Substitutions in a nanobody against a Muldoonvirus DUF7320 protein

The target is the DUF7320 domain-containing protein from Muldoonvirus: MITDKSFTIEEFAQKSNQLIQEVVKRMNERNERVTIQVERTGFAQYDIIAQEQGFTYGVTISRQKDGRVTTNRFYGA

The starting nanobody, numbered sequentially rather than by an antibody scheme: QVQLQESGGGLVQAGGSLRLSCAASGHSISDLSMGWFRQAPGKEREFVGAIRAIGGFISYADSVKDRFTISRDNAKNTVYLEMNNLKPEDTAVYYCAASKNPRRMVYNPEDADYWGQGTQVTVSS

The predicted pose of the binder on its target:
């Protein structure tokens, strides 16, 4: 997902917090026993990592240089 | 000091398959987060897929999901992009990219520290 709005760094901090809470809520709704971690993986990048009985997946939230916000899904072990 | 070299591009008919290779030197790919990008004529460079060093997390662009597969071979210090069911719209120069941050998914060009020279893939109809 890419937004049309350009965010300042301060606006991104608020926007990322909102997006993190929305993603966490959806992950918990799918499975009450999911373990969720949030990691900051760059200046303007966060990973929301879910683990379900050894299966790992998640969402990355990023701010691009033009200030737009993207989300990307990932999968792993 | 880290150098990336793509290979395996070429001409293929629609519905065909190709496997691209990205050989790294100067650093172990076990510590590199890797990404694949492509650029078609007249278009901007776009994300194709990524594999993170720590945890091995993998992500694909929606347009290639279920058709393309990223893998790595640490012994050969090489990352692969297996492309199946190729379409004319997959025609592009494909670039390998890397970040020295093993926890950073390489989704955008600014996420990468190193780039390969690119390899041309042409899919004829």
């Amino acid at each position: 997902m890419i937004t049309d709005k350009s965010f300042t760094i301060e606006e991104f901090a608020q926007k990322s917090n909102q997006l993190i809470q929305e993603v966490v809520k959806r992950m918990n709704e799918r499975n009450e026993r999911v373990t969720i971690q949030v990691e900051r993986t760059g200046f303007a990048q966060y990973d929301i990592i879910a683990q379900e009985q050894g299966f790992t997946y998640g969402v990355t939230i990023s701010r691009q240089k033009d200030g737009r916000v993207t989300t990307n899904r990932f999968y792993g072990a | 000091q880290v150098q990336l070299q793509e290979s395996g591009g070429g001409l293929v008919q629609a519905g065909g398959s190709l496997r691209l290779s990205c050989a790294a030197s100067g650093h172990s790919i076990s510590d590199l987060s890797m990404g694949w990008f492509r650029q078609a004529p007249g278009k901007e460079r776009e994300f194709v897929g990524a594999i993170r060093a720590i945890g091995g997390f993998i992500s694909y662009a929606d347009s290639v999901k279920d058709r393309f597969t990223i893998s790595r071979d640490n012994a050969k210090n090489t990352v692969y992009l297996e492309m199946n069911n190729l379409k004319p719209e997959d025609t592009a120069v494909y670039y390998c990219a890397a970040s020295k941050n093993p926890r950073r998914m390489v989704y955008n060009p600014e996420d990468a520290d190193y780039w390969g020279q690119g390899t041309q893939v042409t899919v004829s109809s």

All structures and binding outcomes here are computed predictions, not measurements.

The first candidate changes the nanobody's F to M at position 57, Y to Q at 107 and E to Y at 110. F57, in CDR2, rests against target I49, T56 and F74. In CDR3, Y107 hydrogen-bonds to target T60 and lies against N72, while E110 bonds to the target's K65 backbone. Predicted affinity is far lower, and no reliable placement emerges. Losing two aromatic rings may be responsible, but the substitutions cannot be separated.

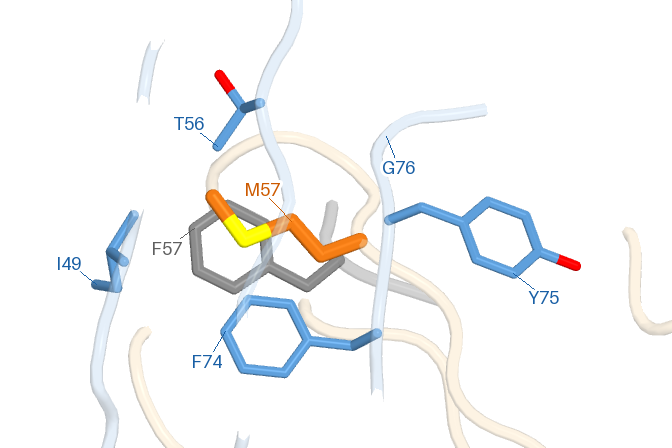
F to M at 57 near target I49, T56 and F74, with the old side chain gray, the new one orange and target residues blue. The close-ups each come from a single predicted structure, whose polar contacts are dashed; the text counts only contacts that most of the models share.

Next come I to T at position 58, Y to A at 107 and N to H at 108. I58 pairs backbone to backbone with target Y75, Y107 covers T60 and N72, and N108 hydrogen-bonds to Q64. The modelled interaction gets much weaker, with no dependable pose. Removal of the Y107 ring is a plausible cause.

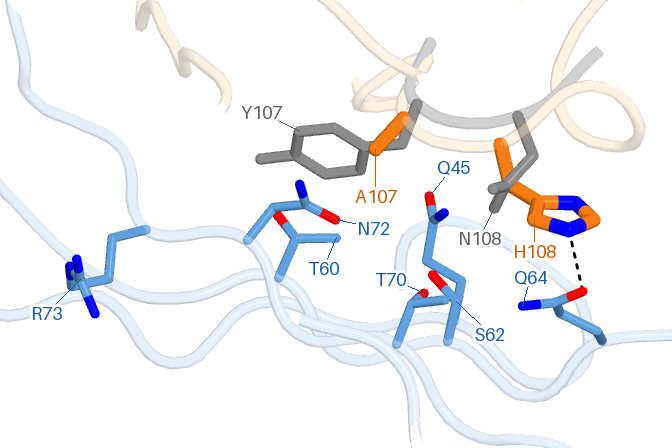
Y to A at 107 and N to H at 108, with target T60, Q64 and N72.

G to S at position 55 alters a CDR2 residue that only grazes target A77. Predicted affinity is about the same. Serine grazes A77 too, apparently adding nothing useful.

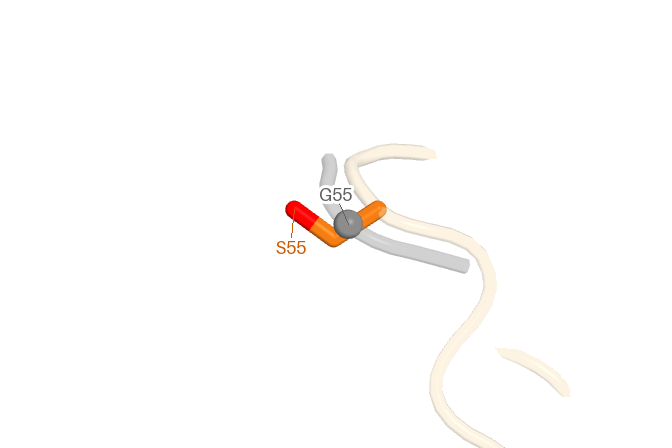
G to S at 55, with no target residue close enough to draw.

Another candidate combines S to V at position 59, Y to R at 107 and N to L at 108. The original residues hydrogen-bond to the target's R73 backbone, T60 and Q64, respectively. The set is predicted to diminish binding sharply, and the docking becomes uncertain. Valine and leucine side chains cannot hydrogen-bond, which may compound the loss of the ring.

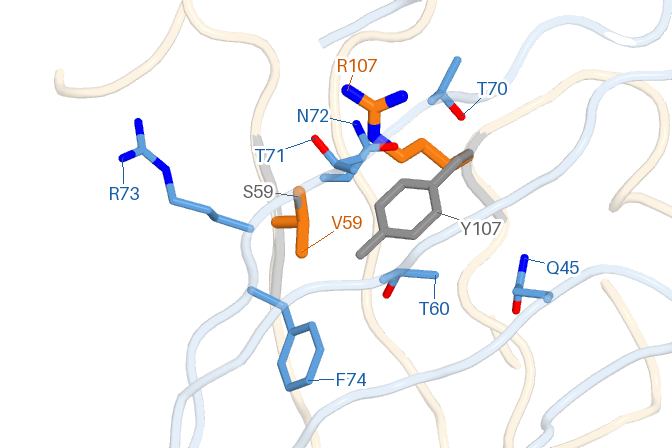
S to V at 59 and Y to R at 107, overlaid on the earlier pose near target T60, N72 and R73.

N to S at position 101 shortens a CDR3 residue that brushes target T41. The score is essentially level. Serine makes no steady contact, suggesting that the original one matters little.

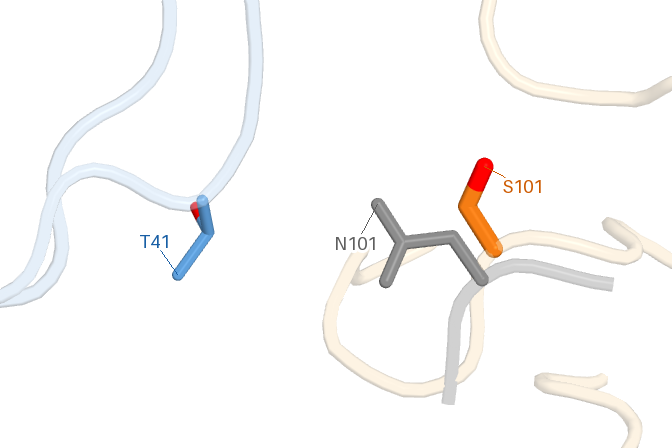
N to S at 101 beside target T41.

N to D at position 108 puts a charge on the residue bonded to target Q64. Expected affinity hardly moves. The similarly shaped aspartate keeps that bond, and nanobody R104 now meets target Q45. The starting design remains the current lead.

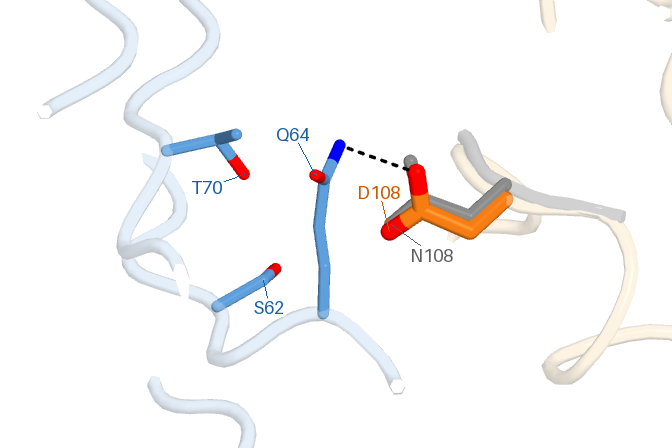
N to D at 108 with target S62, Q64 and T70.

M to F at position 105 replaces a CDR3 residue in faint contact with target Q45, T60 and F74. The modelled interaction gets stronger, making this the current lead. F105 lies against target D47 and F74 and forms a backbone hydrogen bond to Q45, while nanobody Y60 meets target Y75. The rigid ring probably fills this strand surface better than flexible methionine.

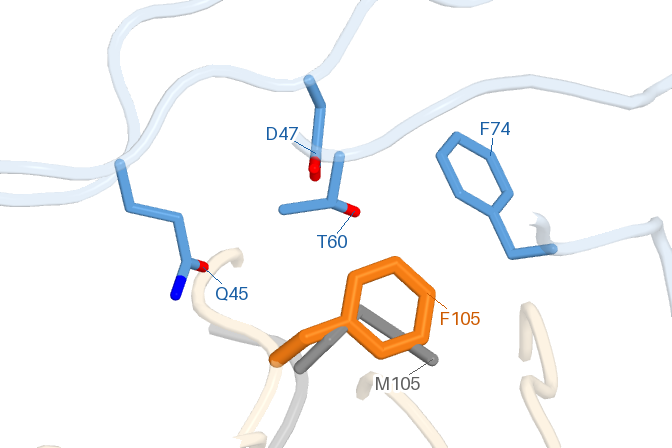
M to F at 105 among target Q45, D47, T60 and F74.

On that background come R to N at position 103, Y to H at 107 and N to H at 108. Here R103 only skims target E39, T41 and D47, Y107 bonds to T60, and N108 bonds to Q64. The candidate is superior by the score and becomes the current lead. H108 rests on target Q64 and T70 and hydrogen-bonds to T70. H107 still covers T60 and N72 without the hydrogen bond, N103 contributes little contact, and F105 loses its hold on Q45 and D47. The wider reach of H108 may outweigh these losses, though it is not tested alone. Its earlier poor showing could reflect the accompanying substitutions.

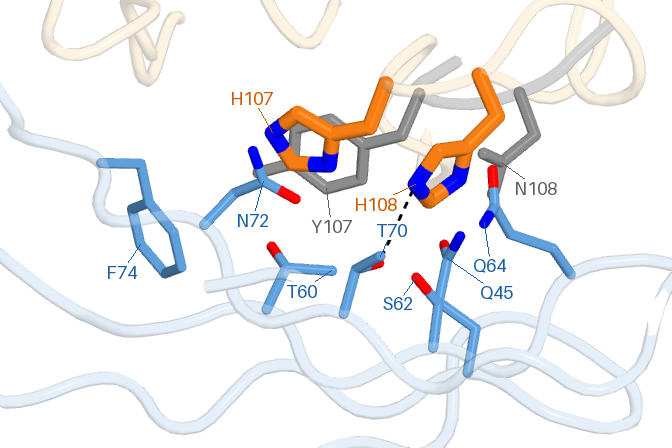
Y to H at 107 and N to H at 108, facing target T60, Q64, T70 and N72.

The following candidate carries R to W at position 52, E to Q at 110 and D to T at 111. R52, in CDR2, forms salt bridges with target E39 and D47, E110 contacts Q64 and K65, and D111 lightly touches Q45. These changes are expected to reduce affinity greatly, and no convincing pose remains. Bulky, neutral tryptophan seems a poor partner for two acids.

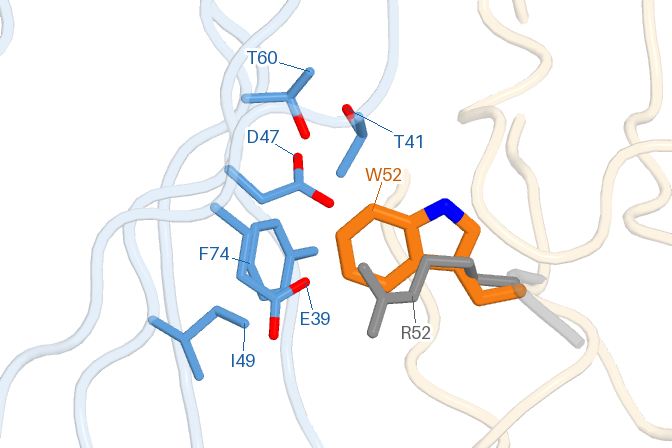
R to W at 52, overlaid on the earlier pose near target E39 and D47.

F to I at position 57 is joined by F to L at 105 and D to S at 111. Both rings touch target F74, with F57 also covering I49, T56 and G76, while D111 is marginal. Predicted affinity is much lower and the placement is unreliable. Branched aliphatic chains may not replace two flat rings around F74.

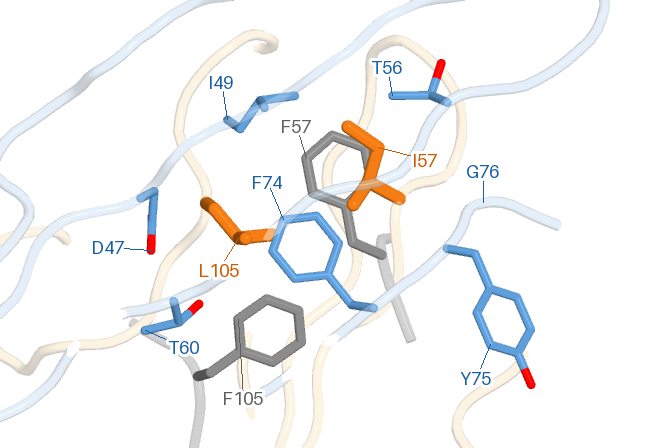
F to I at 57 and F to L at 105, with target D47, I49, T56 and F74.

Next are L to D at position 32, R to F at 104 and E to D at 110. L32, in CDR1, has no steady target contact, R104 leans on Q45, and E110 on Q64 and K65. This candidate is inferior by the score. F104 spreads over target T41, G42 and Q45, and nearby loop residues gain contacts. However, D110 keeps only K65, and H108 loses T70. Loosening that end of the interface may cost more than the gains return.

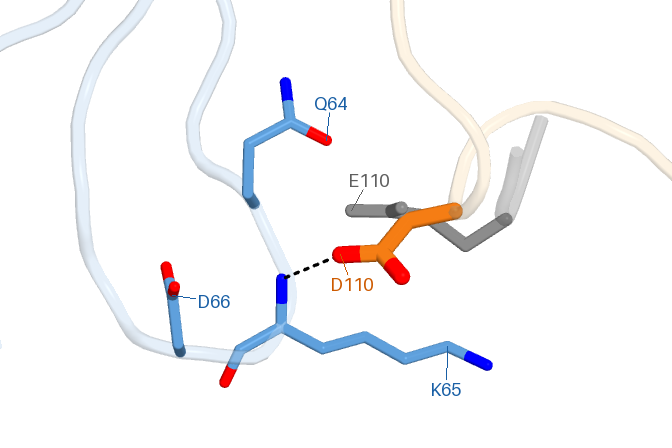
E to D at 110 beside target Q64, K65 and D66.

F to L at position 57 comes with N to E at 103 and R to L at 104. F57 spans target I49, T56, F74 and G76, N103 brushes T41 and D47, and R104 meets Q45. The modelled interaction gets weaker. L104 keeps Q45 and F105 regains Q45 and D47, but L57 reaches only T56 and F74, and R52 loses its bridge to E39. Reduced coverage and the acidic E103 near target D47 could both contribute.

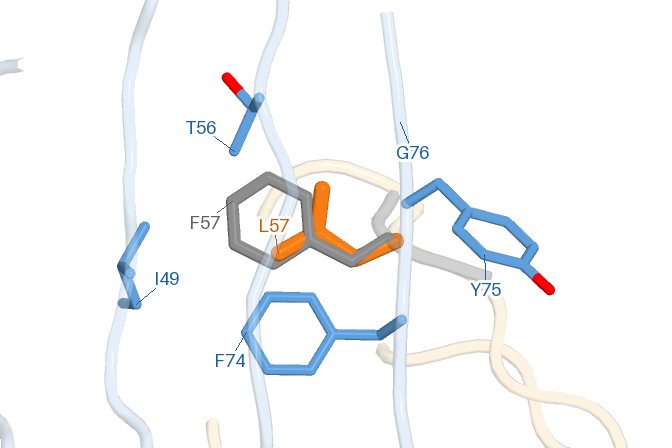
F to L at 57 with target I49, T56, F74 and G76.

S to Y at position 59 enlarges the residue that bonds to the target's R73 backbone and sits against F74. This alone is predicted to diminish binding severely, leaving no trustworthy pose. The ring probably cannot fit where the two backbones come close.

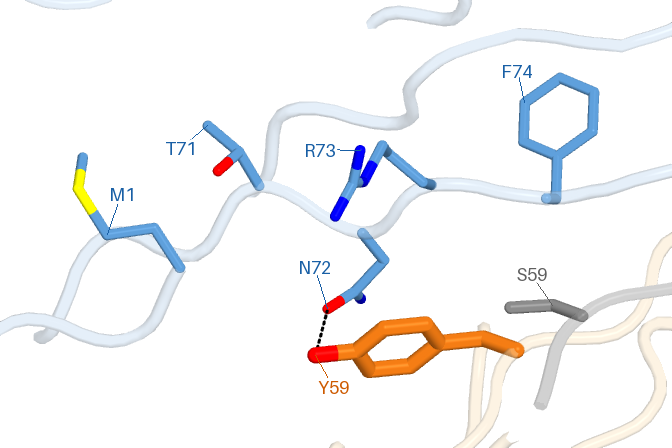
S to Y at 59 near target N72, R73 and F74.

Another candidate makes S to T at position 28, N to R at 103 and H to Y at 107. S28, in CDR1, has no steady target contact, N103 skims T41 and D47, and H107 covers T60 and N72. Predicted affinity is higher, and this becomes the current lead. R103 bridges to target E39 and rests on T41, while Y107 restores the bond to T60. F105 recovers Q45 and D47, and H108 adds a bond to S62. Since T28 makes no steady contact, the two reversions are the likelier source, apparently complementing F105 and H108.

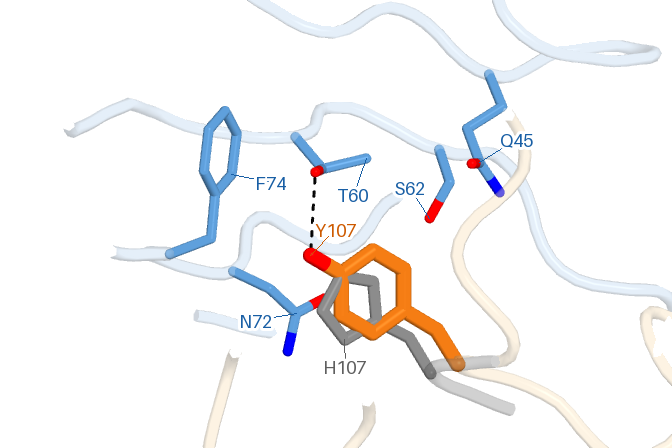
H to Y at 107 with target T60, S62 and N72.

F to E at position 57 replaces the ring lying on target T56, F74 and G76. The modelled interaction gets far weaker, with no settled pose. A carboxylate is probably costly to bury on this largely nonpolar patch.

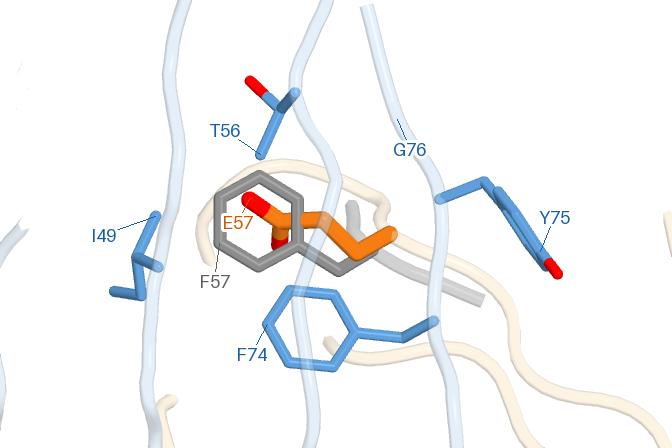
F to E at 57 near target I49, T56, F74 and G76.

Then come R to I at position 52, N to G at 101 and R to M at 104. R52 bridges target E39 and D47, whereas N101 grazes T41 and R104 grazes T41 and Q45. The set is expected to reduce affinity drastically, and the placement is again uncertain. Losing the salt bridges is the likeliest cause, although R52 is never changed alone.

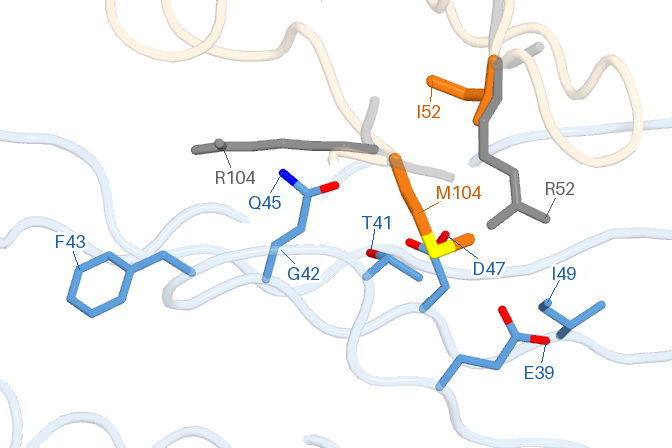
R to I at 52 and R to M at 104, overlaid on the earlier pose near target E39, T41, Q45 and D47.

The best design overall carries S to T at 28, M to F at 105 and N to H at 108. Its predicted affinity is far higher than the start's, and its modelled interface is moderately confident.

Its sequence: QVQLQESGGGLVQAGGSLRLSCAASGHTISDLSMGWFRQAPGKEREFVGAIRAIGGFISYADSVKDRFTISRDNAKNTVYLEMNNLKPEDTAVYYCAASKNPRRFVYHPEDADYWGQGTQVTVSS

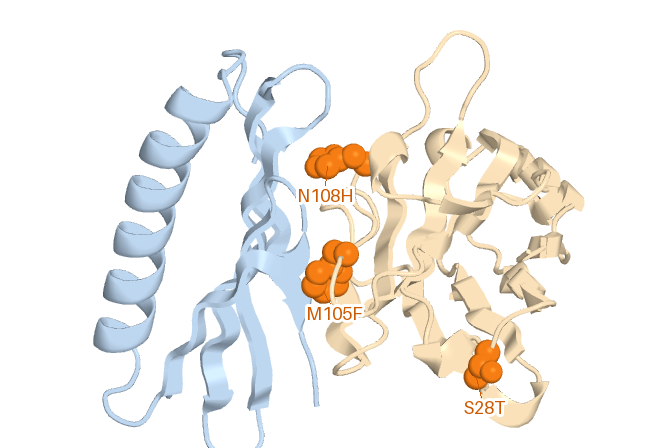
The final complex, with the target pale blue, the nanobody pale orange and side chains that differ from the start as orange spheres.

The predictions favor a binder that meets the target's strands with aromatic rings: F57 and F105 around target F74, and Y107 over T60 and N72. They favor positive charge from R52 and R103 opposite the target's acidic E39 and D47. Along the target's R73 to Y75 edge, I58 supplies backbone pairing and position 59 suits a small hydrogen-bonding serine. At the other end, the polar ring of H108 bonds to target S62, Q64 and T70, while E110 reaches the K65 backbone. The models argue against charge at 57 and bulk at 59. Less directly, they also disfavor removing the charge at 52 or the rings at 57, 105 and 107.